User: What surface does this binder cover on its target, a TfoX/Sxy family protein from Micrococcales?

Target: MTDPPGAGGHQDLAVLDLLARRYADDPLVERGTMFRGPGLRVGGKIFAFLGHGDRLIVKVPRRRADSAVASGAAEPVTMGQRTMKEWVAFPAVADDAPATERLWLSAADEAYAYVKSLGGS

Starting binder: MISVKELLKKIKSSSKEEAADILLEFREEIGSEEEFEKYKELYKKELKDPLYYALFSLIRTIIELNLNKEEIKDDVEFFFDLLEEEEQ

Co-folded model of the target and the binder:
């Protein structure tokens, strides 16, 4: 599979709206897209976006990404045939919208903090 | 038509704004998905390199989805993350 991570997927925009409201008090947070997947930026950089297959894709530190994939909590994200070292995907919890919300809010908060820290100065 | 090696070199030395302009010009010059497939065939040897493969995936998305400049800039940022990882 050579497609970028966000192309052609079905997406749950209600949870993205919830995520956007979570950061409403931070003027550095904006809506954006990654590969047509709707997402959120902080300081001009995407930190979370909806990928194909009802997955939230987030940028986190490499050690966190590695541990999430190793534990099975998240899936690796690829571009072309290359696995991204600081991006991981959290699938929606099947038939459990509250669990999906908790999972994606937690993942988004981690990514928000990380990516915001990269824009320091 | 710019070679894929020269294209990558230009993008690597560009800001995301400049890279988006370069990719928009490339899309205009290619003109269609059919012409892009011919370009890919010409450079099929380079496609064996994961970085060039990723660049072709980026370009394919830009062409197939007819992305605007802001969408391209965000996607280029994702590609730049991959470039930074390769410098390890």
């Amino acid at each position: 599979m050579t497609d970028p991570p966000g192309a052609g997927g079905h997406q749950d925009l209600a949870v993205l709206d919830l995520l956007a409201r979570r950061y409403a008090d931070d003027p550095l947070v904006e809506r954006g897209t990654m590969f047509r997947g709707p997402g959120l930026r902080v300081g001009g950089k995407i930190f979370a976006f909806l990928g194909h297959g009802d997955r939230l894709i987030v940028k986190v530190p490499r050690r966190r990404a590695d541990s999430a994939v190793a534990s099975g909590a998240a899936e690796p994200v690829t571009m072309g045939q290359r696995t991204m070292k600081e991006w991981v995907a959290f699938p929606a919890v099947a038939d459990d919208a509250p669990a999906t919300e908790r999972l994606w809010l937690s993942a988004a908060d981690e990514a928000y903090a990380y990516v915001k820290s990269l824009g320091g100065s | 038509m710019i070679s894929v090696k020269e294209l990558l070199k230009k993008i690597k030395s560009s800001s995301k704004e400049e890279a988006a302009d370069i990719l928009l010009e490339f899309r205009e010059e290619i003109g269609s998905e059919e012409e892009f497939e011919k370009y890919k065939e010409l450079y099929k040897k380079e496609l064996k390199d994961p970085l060039y493969y990723a660049l072709f995936s980026l370009i394919r998305t830009i062409i197939e989805l007819n992305l605007n400049k802001e969408e391209i800039k965000d996607d280029v940022e994702f590609f730049f993350d991959l470039l930074e990882e390769e410098e390890q």

Reply: It covers a nonpolar patch around target M34, F35, M79, M84 and W87, bordered by the positive R36, R41, K45, K59 and R82. The binder meets it mainly with helices 4 and 5. All structures and binding effects here are computed, not measured. Each design mutates the template, meaning the best binder so far.

User: Which way does affinity move with L82Q?

Reply: Sharply downward, as predicted. On helix 5, L82 rests against target R82 and M84, and glutamine leaves no reliable binding arrangement. This spot probably prefers a nonpolar side chain.

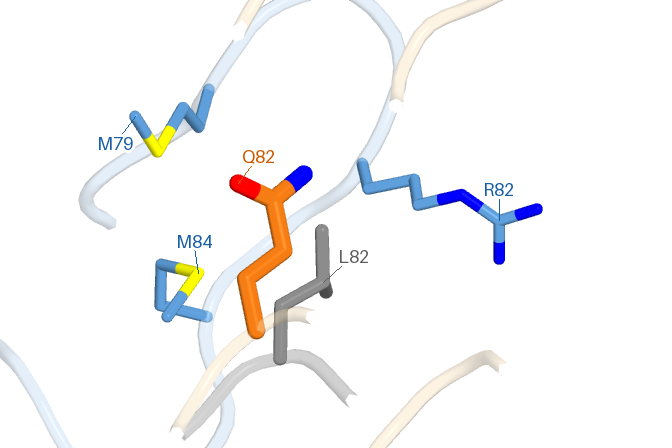
L82Q is shown with the old side chain gray, the new one orange, and target M79, R82 and M84 blue. Here and below, any dashes link polar atoms that lie close in one sampled model; a bond that most other predictions lack is treated as absent in the text.

User: What is the net effect of A54D?

Reply: A large predicted loss of binding. A54 on helix 4 sits against target M79, and the mutant has no dependable placement. A charge is likely costly so close to methionine.

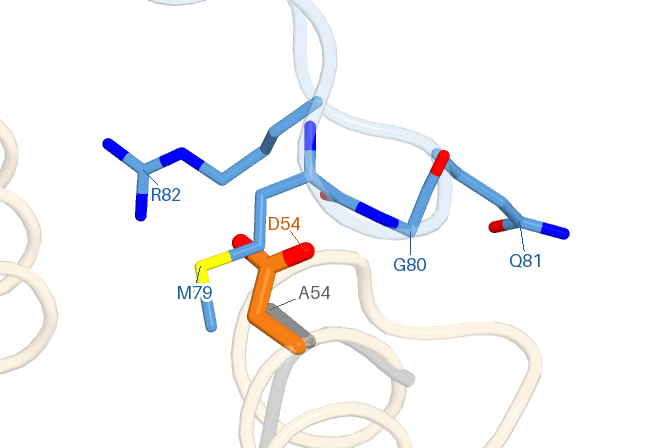
A54D is shown with target M79, G80, Q81 and R82.

User: Does F78M favor or disfavor complex formation?

Reply: It is predicted to disfavor it strongly. F78 on helix 5 touches target M34, F35, F49, M79, M84 and W87. No convincing complex emerges with methionine, which may fill this patch less well than a rigid ring.

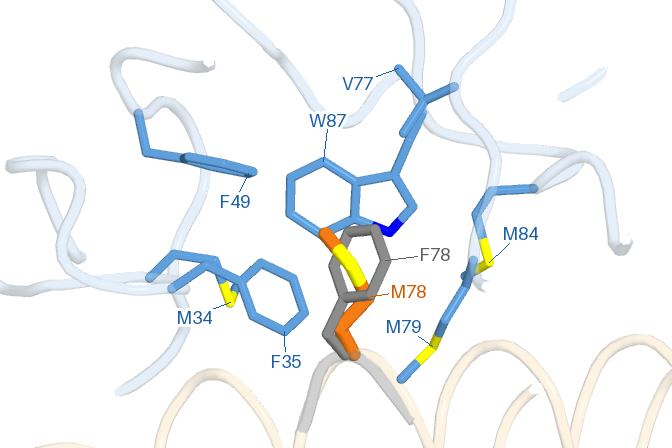
F78M appears among target residues including M34, F35, M79 and W87.

User: Where does affinity go with E71K, D81Y and E85Q?

Reply: Far down in the prediction, with the binder's placement uncertain. In the template's helix 5, E71 pairs with target R36, D81 with target K59 and W87, and E85 with the backbone of target K85. Removing acids beside a positive rim plausibly hurts, though no mutation can be singled out.

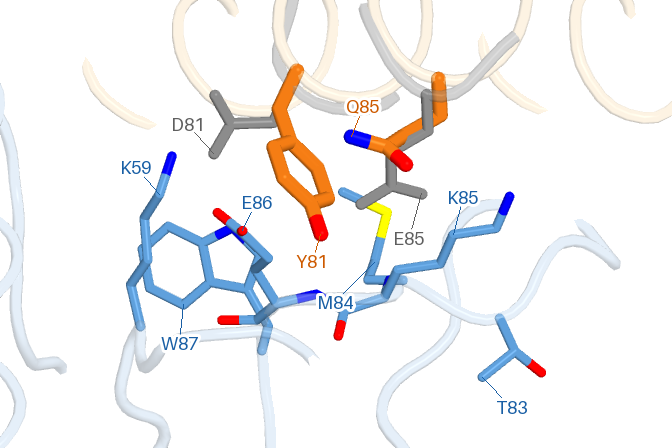
D81Y and E85Q are overlaid on the earlier pose, near target K59, K85 and W87.

User: What do S57N, E71G and E85D do overall?

Reply: They bring a large computed loss, with no trustworthy pose. S57 on helix 4 only grazes the target in the template. Glycine cannot keep E71's salt bridge, and a shorter acid may miss target K85's backbone, but these effects are not separated.

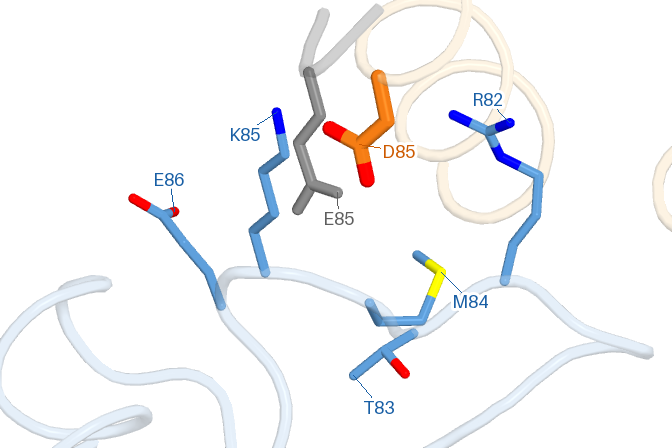
E85D is shown beside target residues R82 through E86.

User: Is the complex favored by D75R?

Reply: It is disfavored in the model. D75 on helix 5 touches target F35 and hydrogen-bonds to its backbone. Arginine does both and reaches target T33, but the binder shifts, and despite gains elsewhere, its L58 loses target M79 and its L65 loses a hydrogen bond to target R36. The longer side chain may force that shift.

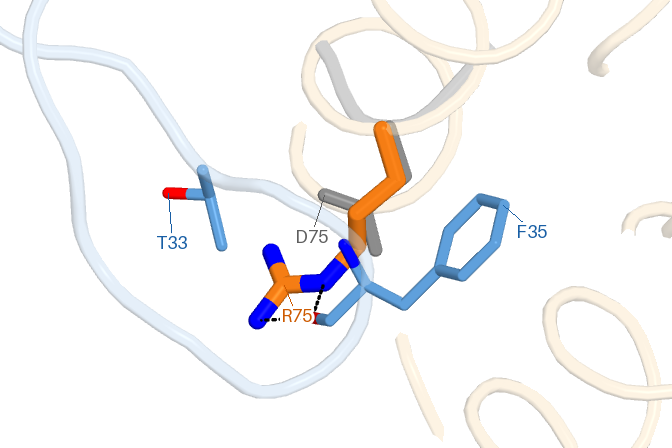
D75R is shown with target T33 and F35, the old binder overlaid on the new pose.

User: How does affinity respond to D74N, F78I and E85Q?

Reply: It is expected to fall steeply, and no clear pose emerges. D74 on helix 5 normally forms a salt bridge with target R41. Losing the F78 ring might suffice, given F78M, but two acids disappear with it.

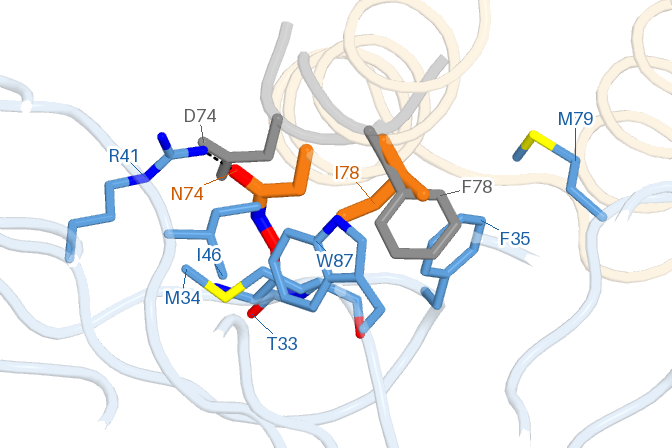
F78I and D74N appear with target residues including F35, R41, I46 and W87.

User: What is the net result of R60L, L67R and E85H?

Reply: A heavy predicted loss, without a settled complex. In the template, R60 on helix 4 pairs with target D3, and loop residue L67 touches target R36. Breaking that pair, adding positive charge near R36 or disturbing E85's hydrogen bond could each contribute.

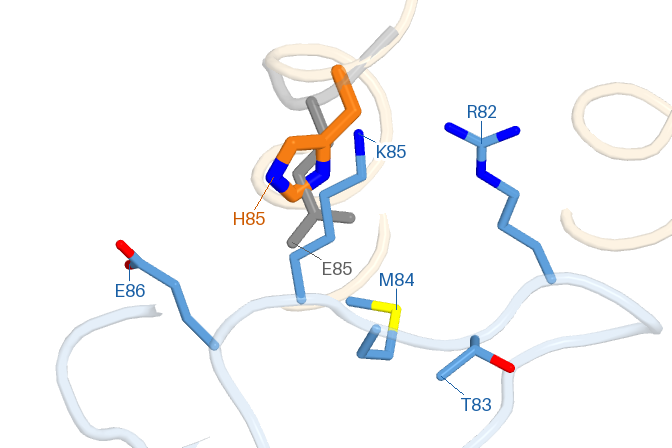
E85H is overlaid on the earlier pose, beside target R82 through E86.

User: Does S57V help or hinder complex formation?

Reply: It is predicted to help greatly, and this design becomes the template. Serine only brushes target T2, P4 and G80, whereas valine nestles against target M1 and P4. Binder Y53, F56 and R60 also gain contacts with the target's first two residues, suggesting that the added nonpolar surface helps hold its N-terminus.

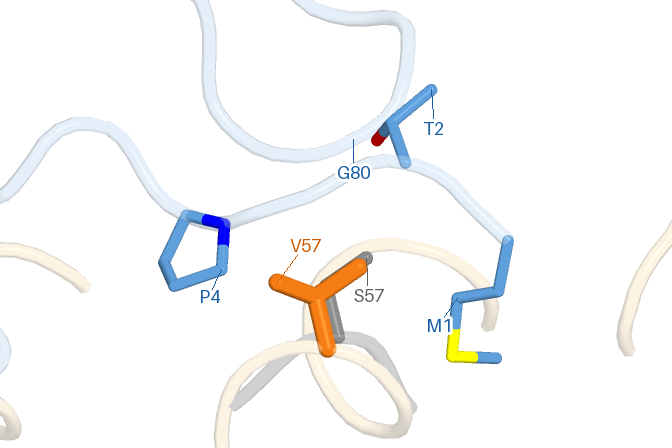
S57V is shown with target M1, T2, P4 and G80.

User: Which way do L65V, L67F and D74N move affinity?

Reply: Downward, by computation. On helix 4, V65 still touches target R36 but loses the backbone hydrogen bond, and F67 makes no lasting contact. N74 trades the salt bridge to target R41 for a hydrogen bond to target T33's backbone, while binder E70 picks up R41. The individual contributions are unresolved.

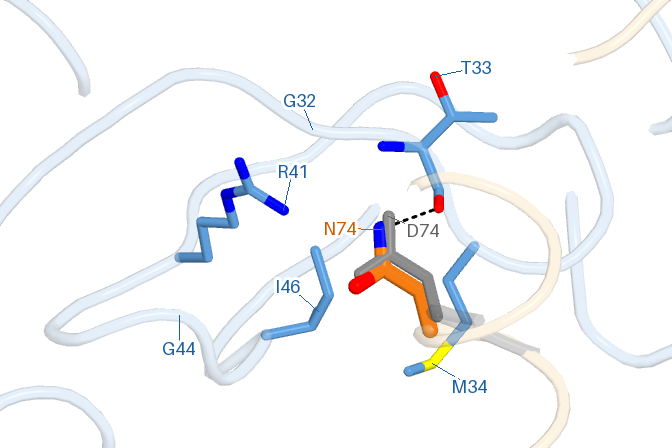
D74N appears with target residues including T33, R41 and I46.

User: What is the net effect of D81R?

Reply: A large predicted loss, with no reliable placement. D81 forms a salt bridge with target K59 and a hydrogen bond with target W87. Arginine would likely repel that lysine.

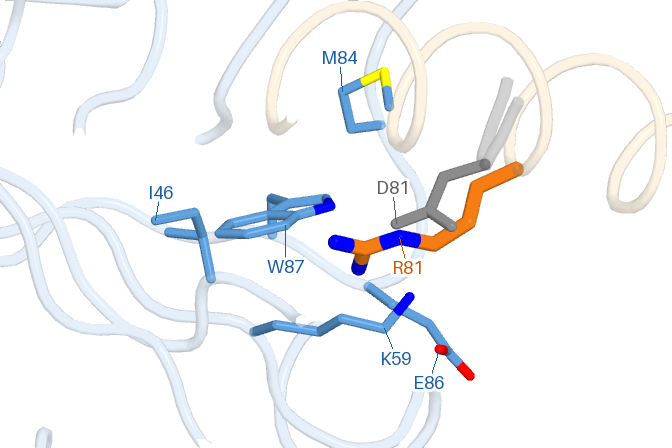
D81R is overlaid on the earlier pose, near target residues including K59 and W87.

User: Is complex formation favored or disfavored by A54S?

Reply: Favored in the prediction, so S54 joins V57 in the template. Serine keeps the contact with target M79 and adds a hydrogen bond to its backbone. Alongside A54D, this suggests the site accepts polarity if the side chain is small and uncharged.

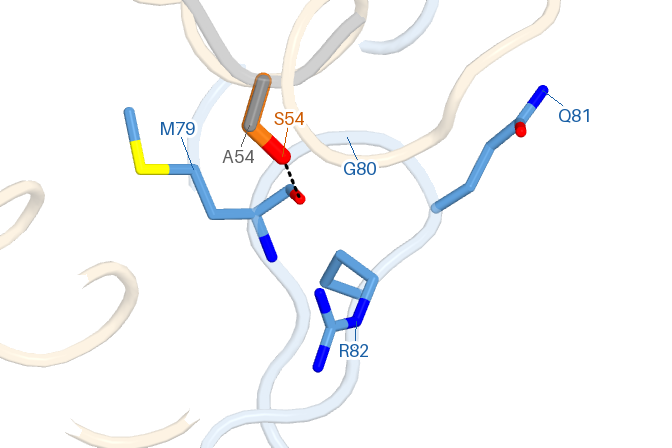
A54S is shown with target M79, G80, Q81 and R82.

User: Where does D75G take affinity?

Reply: Far downward, as modelled. Glycine loses the hydrogen bond to target F35 and hardly reaches target M34 or F35. New contacts from binder L58 and D74 apparently cannot replace that anchor.

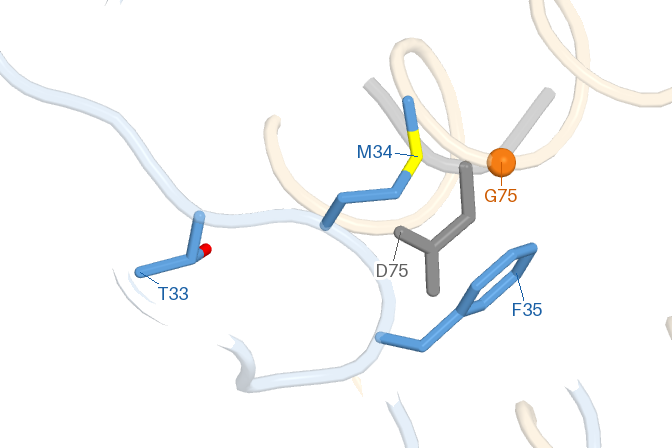
D75G is shown with target T33, M34 and F35.

User: What does F78L do to binding on balance?

Reply: It causes a large predicted loss, leaving the pose uncertain. In this template, F78 reaches target P5 as well as the nonpolar patch. Leucine fares poorly just as methionine does, so hydrophobicity alone seems insufficient.

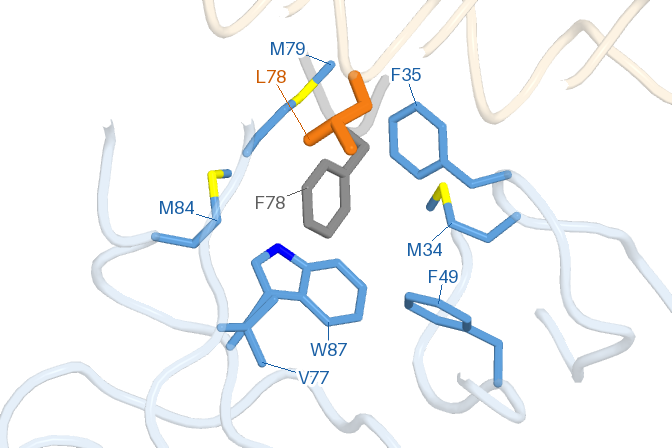
F78L appears among target residues including F35, F49, M84 and W87.

User: Do E77D, F79Y and L82V favor the complex?

Reply: Yes, by prediction, and all three helix 5 mutations enter the template. D77 keeps the salt bridge to target K45. Y79 loses steady contact with target M79, while V82 reaches it and still touches target R82 and M84. Binder V57 also gains M79, and binder E85 pairs with R82 as binder P50 leaves it. The credit belongs to the combination.

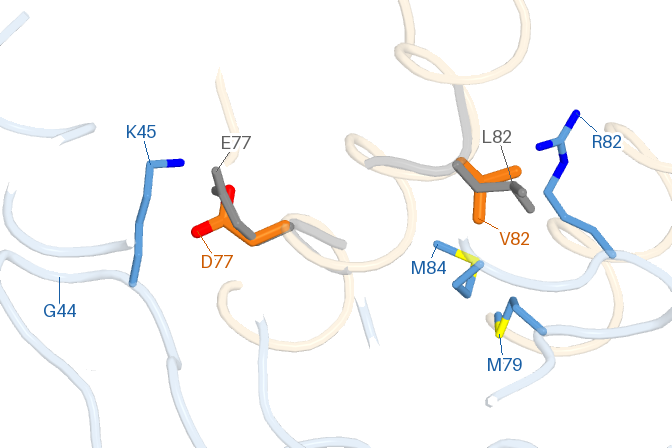
L82V and E77D are shown with target G44, K45, M79, R82 and M84.

User: In which direction does L67I move affinity?

Reply: Steeply downward in the prediction, with no dependable pose. Loop residue L67 only skims target R36 in this template, so the contacts do not explain the drop.

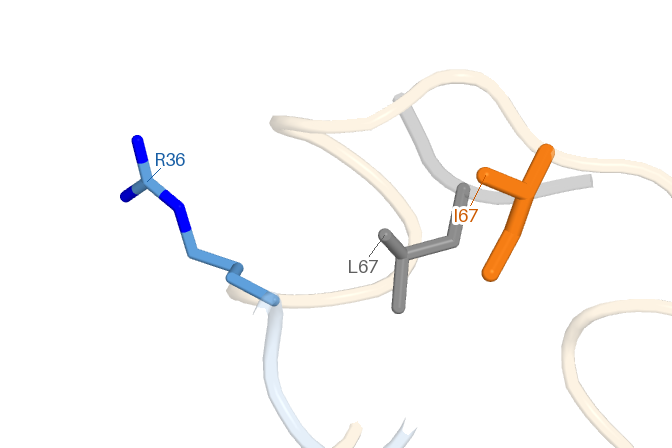
L67I is shown with target R36.

User: Which design is best overall, and what does this target want?

Reply: The best carries A54S, S57V, E77D, F79Y and L82V. It is predicted to bind far better than the start, with a confidently modelled interface.

Its sequence is: MISVKELLKKIKSSSKEEAADILLEFREEIGSEEEFEKYKELYKKELKDPLYYSLFVLIRTIIELNLNKEEIKDDVDFYFDVLEEEEQ

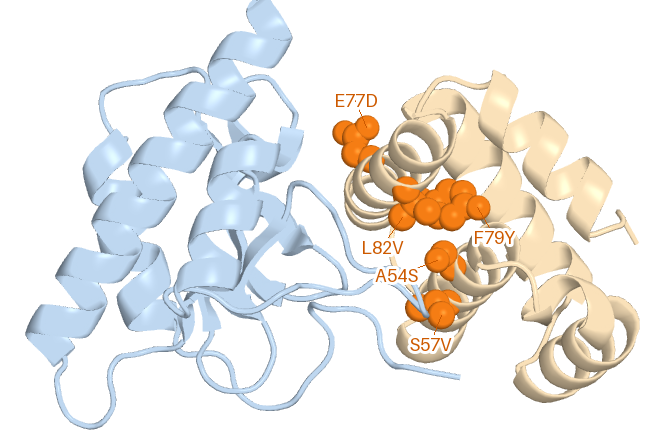
The whole complex shows the target pale blue, the binder pale orange, and side chains changed from the start as orange spheres.

The predictions favor phenylalanine at binder position 78 on the nonpolar patch, supported by a nonpolar residue at 82. On helix 4, they favor valine at 57 against the target's N-terminus and a small, neutral serine at 54 bonding to target M79's backbone.

Around that core, they favor binder acids facing the positive rim: E71 with target R36, D74 with R41, D77 with K45, D81 with K59, and E85 and E86 with R82. Of these, only D81 is tested alone. Binder D75 supplies a further anchor to target F35's backbone.

They disfavor methionine or leucine at 78, glutamine at 82, aspartate at 54, arginine at 75 or 81, and glycine at 75. They also favor keeping L67, however little of the target it touches.